# Tuning a minibinder against a DUF3168 protein

The target is a DUF3168 domain-containing protein from Desulfovibrionaceae.

Target sequence, possibly one domain of the protein: MTHLIMKSIKTLFESHIKGDSENDIAELLAPKQGYETLQSVQVFEDAIPDKKSDEAAYPCLVIRWVEGTEDDDSATETFEVLVCAFSDEGREIAESWAGVIAGRVRSILRQTRLIGGNRFQRVGDIKSINAKFDPGEKHFSHHYVTIRSQWQYPLPDITSMEG

Starting binder sequence: SRPMTSKEKLMETFVIVRDVLKKHGLKSLNLRNPKHREIFKEILKEVEKKFGRKLTKDEKKIVKIIAEDYDEEFEKLVERYLEKQ

The two are predicted to dock like this:
């Protein structure tokens, strides 16, 4: 189920990426490295691809599994959405855009209770964690915001299964 | 005169948004509100005046994003920028 939840979270955020600027309430658009043009925020599973440059990969979301718990009736799995921003203009610019994107990620999660064909229900709180900066970075900076959510699904009743 | 850099355009837009929001006693815009749509037109005019030209469609969307999502963290960034000027 973990893999299916991850795919469902990716699909959720990708469905909020729009290119039609006249009728679109842009949920996951951001400037690319400056002010001049907008681009869609990219969505990756587990990690940013190794062969992408910062300019090609950022800004993006990285979806990661954190942990799971289960009882006799259900499983609950915790996922992170890592909001990743980069600016060669400075950390302050990256922080600004990470904040905007994180706010939209939270908004999408708050309005979404069910994903994966209604198999997975969001439960509990949505938690945001702001990453600390490396104080040695002066001209180029990455900024990250982590947004955690929990997704629950029922487990089969094995005592009622045919033997 | 000297053209603005992308960073200068972005930070000056934050300053304009902050100043117009403060003028109207708002923390951010909600463009579902007609009064806020008029304030957004005011922001666009001030940014165009600062840039010395009409804004492109993408630039207007960037202004909209900044104005709708403006918060205390953006306020801190504006303050740091103005202190360095």
């Amino acid at each position: 189920m973990t893999h299916l939840i991850m795919k469902s979270i990716k699909t959720l955020f990708e469905s909020h990426i729009k290119g039609d600027s006249e009728n679109d309430i842009a949920e996951l658009l951001a400037p690319k490295q400056g002010y001049e043009t907008l681009q869609s925020v990219q969505v990756f599973e587990d990690a940013i691809p190794d062969k992408k440059s910062d300019e090609a990969a950022y800004p993006c979301l990285v979806i990661r599994w954190v942990e799971g718990t289960e009882d006799d009736d259900s499983a609950t799995e915790t996922f992170e959405v890592l909001v990743c921003a980069f600016s060669d203009e400075g950390r302050e610019i990256a922080e600004s855009w990470a904040g905007v994107i994180a706010g939209r990620v939270r908004s999408i999660l708050r309005q979404t209770r069910l994903i994966g064909g209604n198999r997975f229900q969001r439960v509990g709180d949505i938690k945001s964690i702001n990453a600390k900066f490396d104080p040695g970075e002066k001209h180029f900076s990455h900024h990250y915001v982590t947004i955690r959510s929990q997704w629950q699904y029922p487990l089969p009743d094995i005592t009622s299964m045919e033997g | 005169s000297r053209p603005m850099t992308s960073k200068e355009k972005l930070m000056e837009t934050f300053v304009i948004v902050r100043d117009v929001l403060k003028k109207h006693g708002l923390k951010s815009l909600n463009l579902r509100n007609p009064k806020h749509r008029e304030i957004f037109k005011e922001i666009l005019k001030e940014v165009e005046k600062k840039f010395g030209r009409k804004l492109t469609k993408d630039e207007k969307k960037i202004v909209k994003i900044i104005a709708e999502d403006y918060d205390e963290e953006f306020e801190k960034l504006v303050e740091r920028y103005l202190e360095k000027q």

Every structure and binding outcome here is a computational prediction, not a measurement.

## Mutant 1: position 84

The starting binder is our first baseline, and it has no reliable placement on the target. With glutamine in place of Lys84, in its fourth helix, predicted binding is reduced. The mutant cannot be placed either, so there are no contacts to explain the difference.

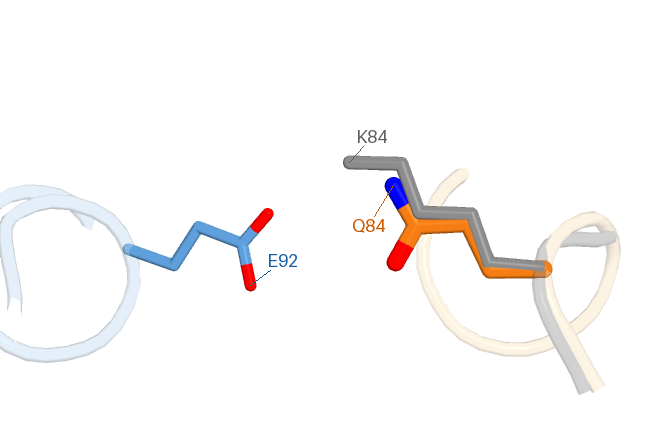
Glutamine (orange) in place of Lys84 (gray), with target Glu92 (blue) and the old binder superposed on the new pose. Dashes in these pictures mark polar contacts in a single prediction; a bond that most other predictions lack is treated as absent in the text.

## Mutant 2: positions 74 and 84

Helix 4 takes leucine in place of Phe74 and histidine in place of Lys84, neither of which has a defined partner. Predicted binding is improved, and both changes enter the baseline. The binder now docks, with Leu74 against target Gly99 and His84 making no consistent contact. A smaller residue at 74 may let the helices approach, although the changes are not tested separately.

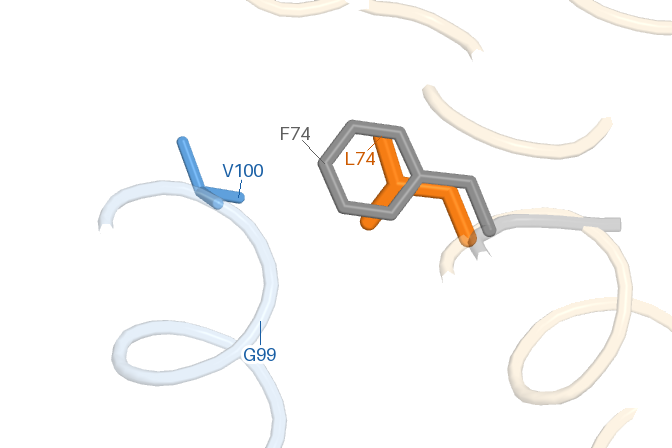
Leucine in place of Phe74, with target Gly99 and Val100 and the old binder superposed on the new pose.

## Mutant 3: position 63

Proline goes in place of Val63, a helix 3 residue that grazes target Tyr35. The modelled interaction gets stronger, and the proline is kept. It too only brushes Tyr35, but elsewhere binder Lys7 meets target Ile93, and binder Asp69 hydrogen-bonds to the backbone of target Arg104. Binder Leu10 and Asp58 lose their packing against target Tyr35 and Leu38, respectively. Proline restricts the backbone, so it probably acts indirectly, adjusting how the binder sits.

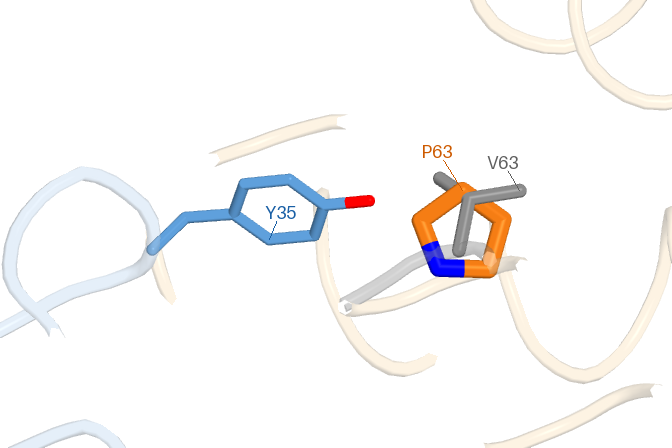
Proline in place of Val63, with target Tyr35.

## Mutant 4: positions 13 and 61

This mutant has phenylalanine in place of Thr13, which hydrogen-bonds to target Tyr35 from helix 1, and tryptophan in place of Lys61, which reaches from helix 3 to pair with target Glu27 and rest on Leu38. It is far inferior by the score and has no dependable docking. Large aromatics may crowd these sites while removing polar links. The baseline stands.

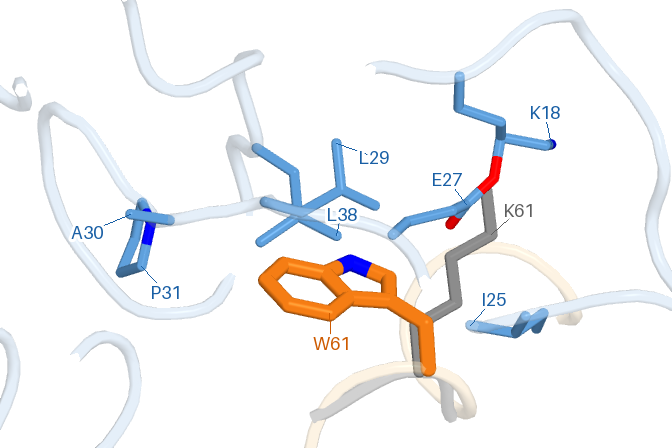
Tryptophan in place of Lys61, superposed on the baseline pose, with target residues including Glu27 and Leu38.

## Mutant 5: positions 7 and 74

Here we have tyrosine in place of Lys7 and asparagine in place of Leu74. The lysine, in helix 1, lies against target Glu92 and Ile93 and forms a salt bridge with the former; the leucine covers target Gly99.

Predicted binding is greatly improved, and this becomes the baseline. Tyr7 spreads across target Glu92, Ile93 and Ser96, Asn74 hydrogen-bonds to the Gly99 backbone, and binder Leu10 gains target Val100. The ring's broader packing may outweigh the lost salt bridge, while a short amide suits the backbone that glycine leaves accessible. Either change could account for most of the gain.

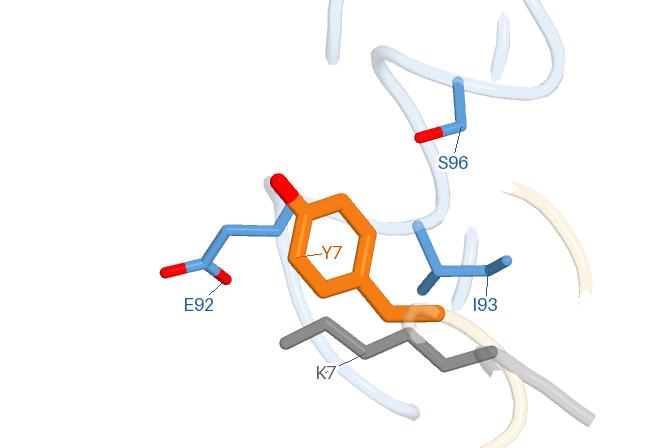
Tyrosine in place of Lys7, with target Glu92, Ile93 and Ser96.

## Mutant 6: positions 11 and 80

Helix 1 receives serine in place of Met11, which rests on target Ser96, and helix 4 methionine in place of Arg80, which forms a salt bridge with target Glu95. The modelled interaction gets much weaker. Neither new residue keeps a stable contact, and the binder shifts: its Ser6, Leu10 and Asn74 lose their links to target Glu89, Ile93 and Gly99, respectively. One or both original residues probably help set its orientation.

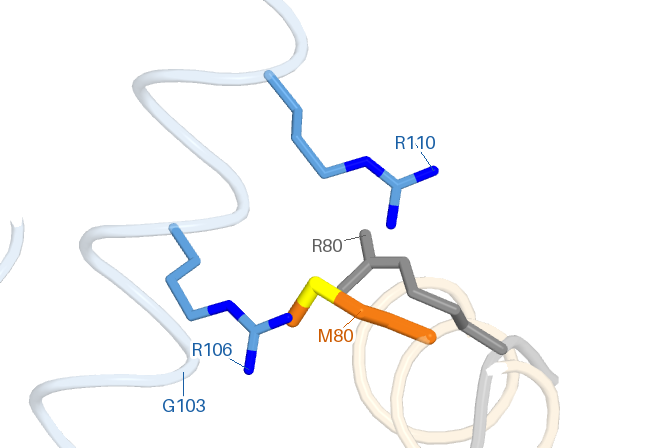
Methionine in place of Arg80, with target Gly103, Arg106 and Arg110 and the old binder superposed on the new pose.

## Mutant 7: positions 58 and 74

The changes are tyrosine in place of Asp58, which skims target Thr37 and Leu38 from helix 3, and glutamate in place of Asn74, the partner of target Gly99. The predicted effect is strongly negative, with no trustworthy pose. Glutamate is longer, charged and lacks asparagine's hydrogen-bond donor, so it may sit badly against backbone, though the tyrosine could contribute.

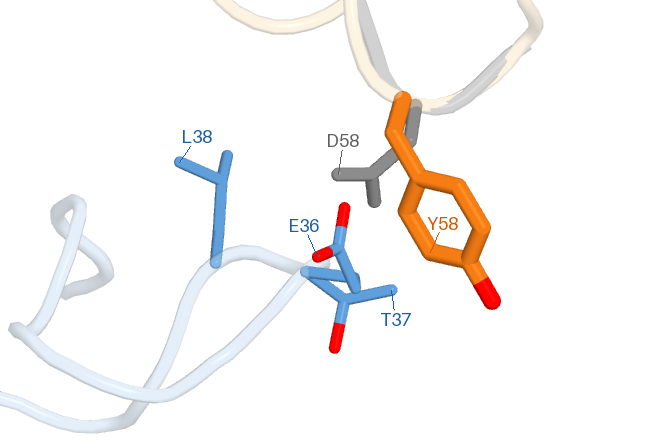
Tyrosine in place of Asp58, superposed on the baseline pose, with target Glu36, Thr37 and Leu38.

## Mutant 8: positions 71 and 80

Glutamate goes in place of both Asp71 and Arg80. The aspartate, in the loop before helix 4, forms salt bridges with target Arg106 and Arg110; the arginine pairs with target Glu95. Predicted binding is sharply reduced, and the docking becomes uncertain. Reversing the charge at 80 would set acid against acid, and extra length at 71 might misalign its salt bridges.

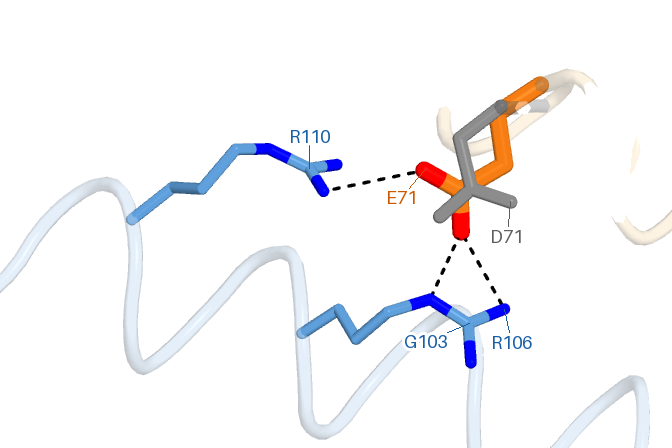
Glutamate in place of Asp71, with target Gly103, Arg106 and Arg110.

## Mutant 9: positions 32 and 69

This one carries asparagine in place of Arg32, a loop residue with no regular target partner, and threonine in place of Asp69. From helix 3, the aspartate lies over target Gly103 and Arg104, pairs with that arginine's charge, and hydrogen-bonds to its backbone and to target Ser107.

By the score, the mutant is far inferior. Thr69 touches the same residues but makes none of those polar bonds. Binder Pro63 settles against target Tyr35, while binder Ser6, Leu10 and Glu68 lose their links to target Glu89, Ile93 and Arg104. The missing carboxylate is the likelier cause, though the loop change may matter.

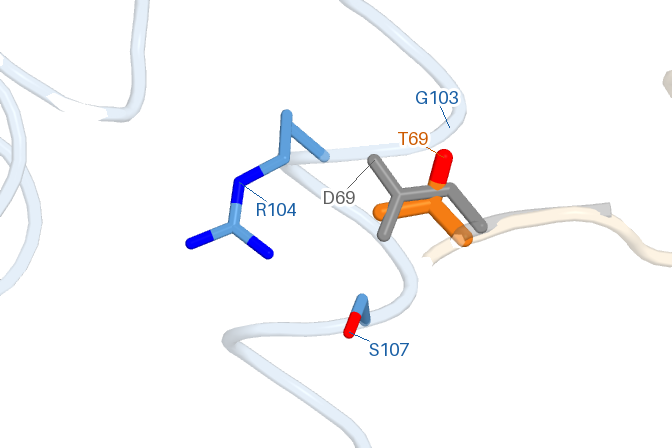
Threonine in place of Asp69, with target Gly103, Arg104 and Ser107.

## Mutant 10: positions 7 and 73

Phenylalanine comes in place of Tyr7, which covers target Glu92, Ile93 and Ser96, and tyrosine in place of Glu73, which meets target Arg106 and Ser128 from helix 4. The modelled interaction gets far weaker. Phe7 loses Ser96, and binder Asp71 loses its packing against target Arg110. Tyr73 reaches target Gly99, Arg106 and Val145 and hydrogen-bonds to Asn130. These added contacts apparently cannot offset losing the hydroxyl at 7, the charge at 73, or both.

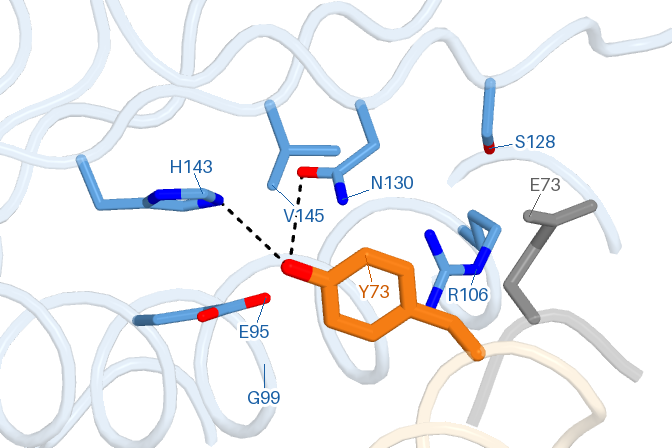
Tyrosine in place of Glu73, with target residues including Gly99, Arg106, Asn130 and Val145.

## Mutant 11: positions 66 and 73

Next is phenylalanine in place of Ile66, which sits on target Val100 from helix 3, with glycine in place of Glu73, the neighbour of target Arg106 and Ser128. Predicted binding is greatly reduced, and no convincing complex emerges. The ring may be too bulky, while glycine removes a contacting side chain and could loosen helix 4.

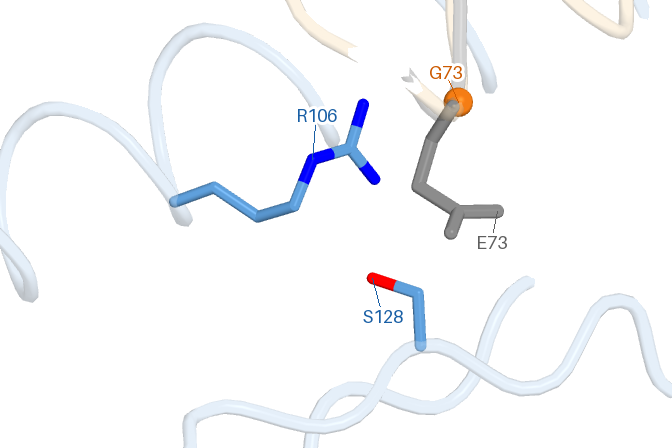
Glycine in place of Glu73, superposed on the baseline pose, with target Arg106 and Ser128.

## Mutant 12: positions 58 and 71

The binder takes histidine in place of Asp58, lightly touching target Thr37 and Leu38, and tryptophan in place of Asp71, paired with target Arg106 and Arg110. The predicted effect is large and negative, leaving the placement unresolved. I suspect mainly the tryptophan, since a big neutral ring cannot replace those salt bridges.

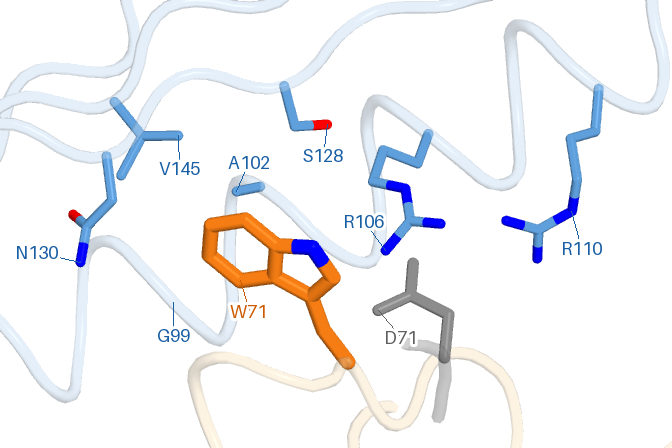
Tryptophan in place of Asp71, with target residues including Arg106 and Arg110.

## Mutant 13: positions 65 and 74

Leucine stands in place of Ile65, which leans on target Arg104 from helix 3, and threonine in place of Asn74, bonded to target Gly99. The mutant is inferior by the score. Leu65 contacts target Leu29 and Val100 instead, and Thr74 merely grazes target Arg106. Binder Ser6 and Leu10 again lose target Glu89 and Ile93. Threonine may be too short for the backbone bond, though repacking at 65 could also cost something.

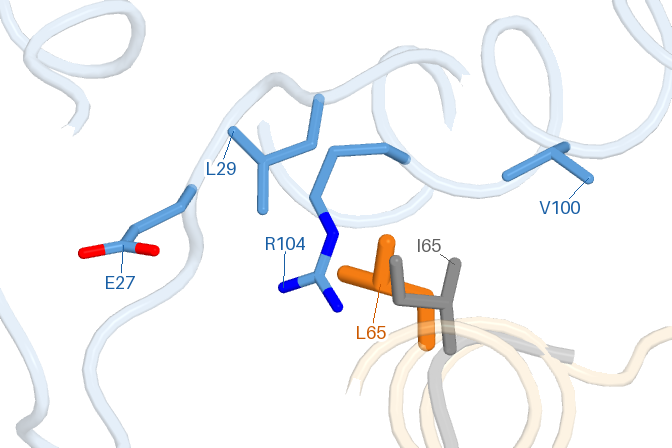
Leucine in place of Ile65, with target Glu27, Leu29, Val100 and Arg104.

## Mutant 14: position 77

The sole change is glycine in place of Leu77, which lies against target Glu95 from helix 4. The modelled interaction gets much weaker, and the binder has no well-defined pose. This loss belongs to position 77 alone, and probably reflects missing packing, a less stable helix, or both.

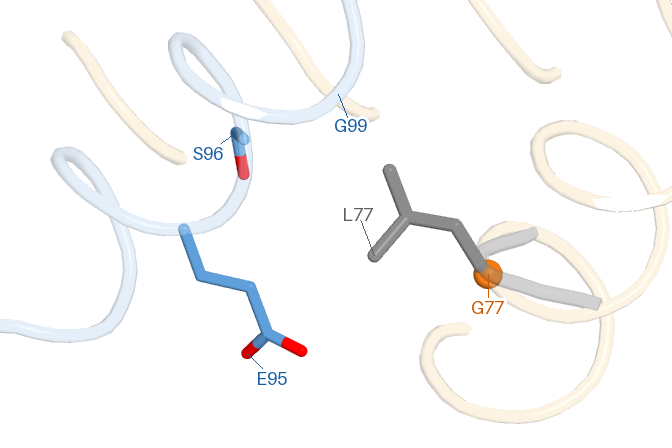
Glycine in place of Leu77, superposed on the baseline pose, with target Glu95, Ser96 and Gly99.

## Mutant 15: positions 73 and 77

Helix 4 gets arginine in place of Glu73, beside target Arg106 and Ser128, and lysine in place of Leu77, against target Glu95. Predicted binding is much reduced. Arg73 presses against Arg106, where the like charges probably repel, and Lys77 only skims target Glu95, Ser96 and Gly99. Binder Asp58 gains packing against target Leu38, but the hydrophobic centre loosens: binder Leu10 loses target Ile93, and both it and Ile66 leave target Val100.

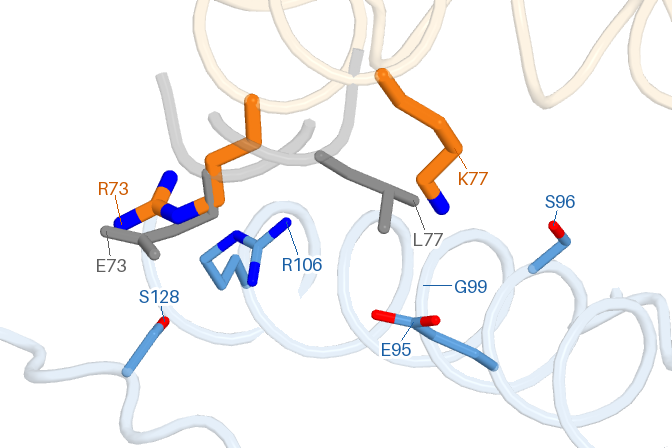
Arginine in place of Glu73 and lysine in place of Leu77, with target Glu95, Ser96, Gly99, Arg106 and Ser128.

## Mutant 16: positions 65 and 69

Helix 3 has glutamine in place of Ile65 and threonine in place of Asp69. Both old residues contact target Arg104, and the aspartate also meets target Gly103 and Ser107. The predicted effect is strongly negative, with no reliable docking. Together with mutant 9, this suggests the aspartate matters, although neither mutant isolates it.

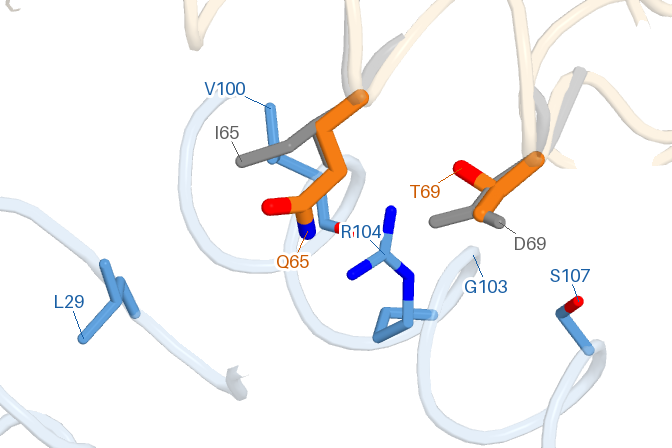
Glutamine in place of Ile65 and threonine in place of Asp69, superposed on the baseline pose, with target residues including Gly103, Arg104 and Ser107.

## Mutant 17: positions 68 and 73

Phenylalanine goes in place of Glu68, which forms a salt bridge from helix 3 to target Arg104, and aspartate in place of Glu73, which touches target Arg106 and Ser128. The mutant is far inferior by the score and cannot be placed with confidence. Phenylalanine cannot keep the ion pair, and the shorter acid may fall short of its partners.

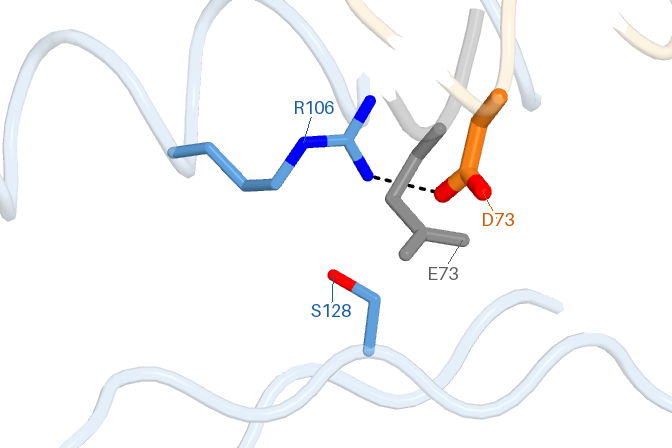
Aspartate in place of Glu73, with target Arg106 and Ser128.

## What this target wants from a binder

The best design is mutant 5, which carries Tyr7, Pro63, Asn74 and His84. It is far superior to the start by the score, and its interface is confidently predicted.

Its sequence: SRPMTSYEKLMETFVIVRDVLKKHGLKSLNLRNPKHREIFKEILKEVEKKFGRKLTKDEKKIPKIIAEDYDEENEKLVERYLEHQ

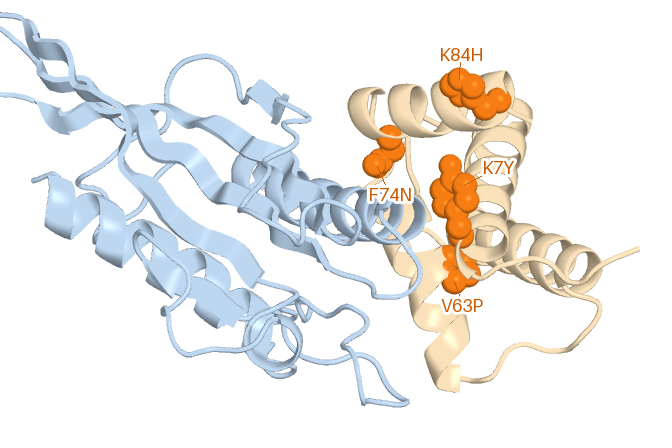
The whole final complex, with the target pale blue, the binder pale orange and side chains that differ from the start as orange spheres.

The predictions favor a binder that covers the target's helical surface from Glu92 to Arg110. Target Ile93, Ser96, Trp97 and Val100 take largely nonpolar packing, supplied by binder Tyr7, Leu10, Met11, Phe14, Ile62 and Ile66. The backbone of target Gly99 suits a short amide, binder Asn74, and target Glu95 is met by leucine at binder position 77 and a positive charge at 80.

Further along, the target is basic and the predictions favor acids: binder Glu68 and Asp69 at target Arg104, binder Asp71 at target Arg106 and Arg110, and binder Glu73 beside Arg106. Proline at binder position 63 helps, apparently indirectly.

They disfavor removing or reversing these charges, putting glycine in helix 4, and adding bulky rings at binder positions 13, 61 or 66. Even swaps between aspartate and glutamate deserve caution. Among these preferences, only Pro63 and Leu77 rest on single changes; the others are inferred from paired changes and modelled contacts.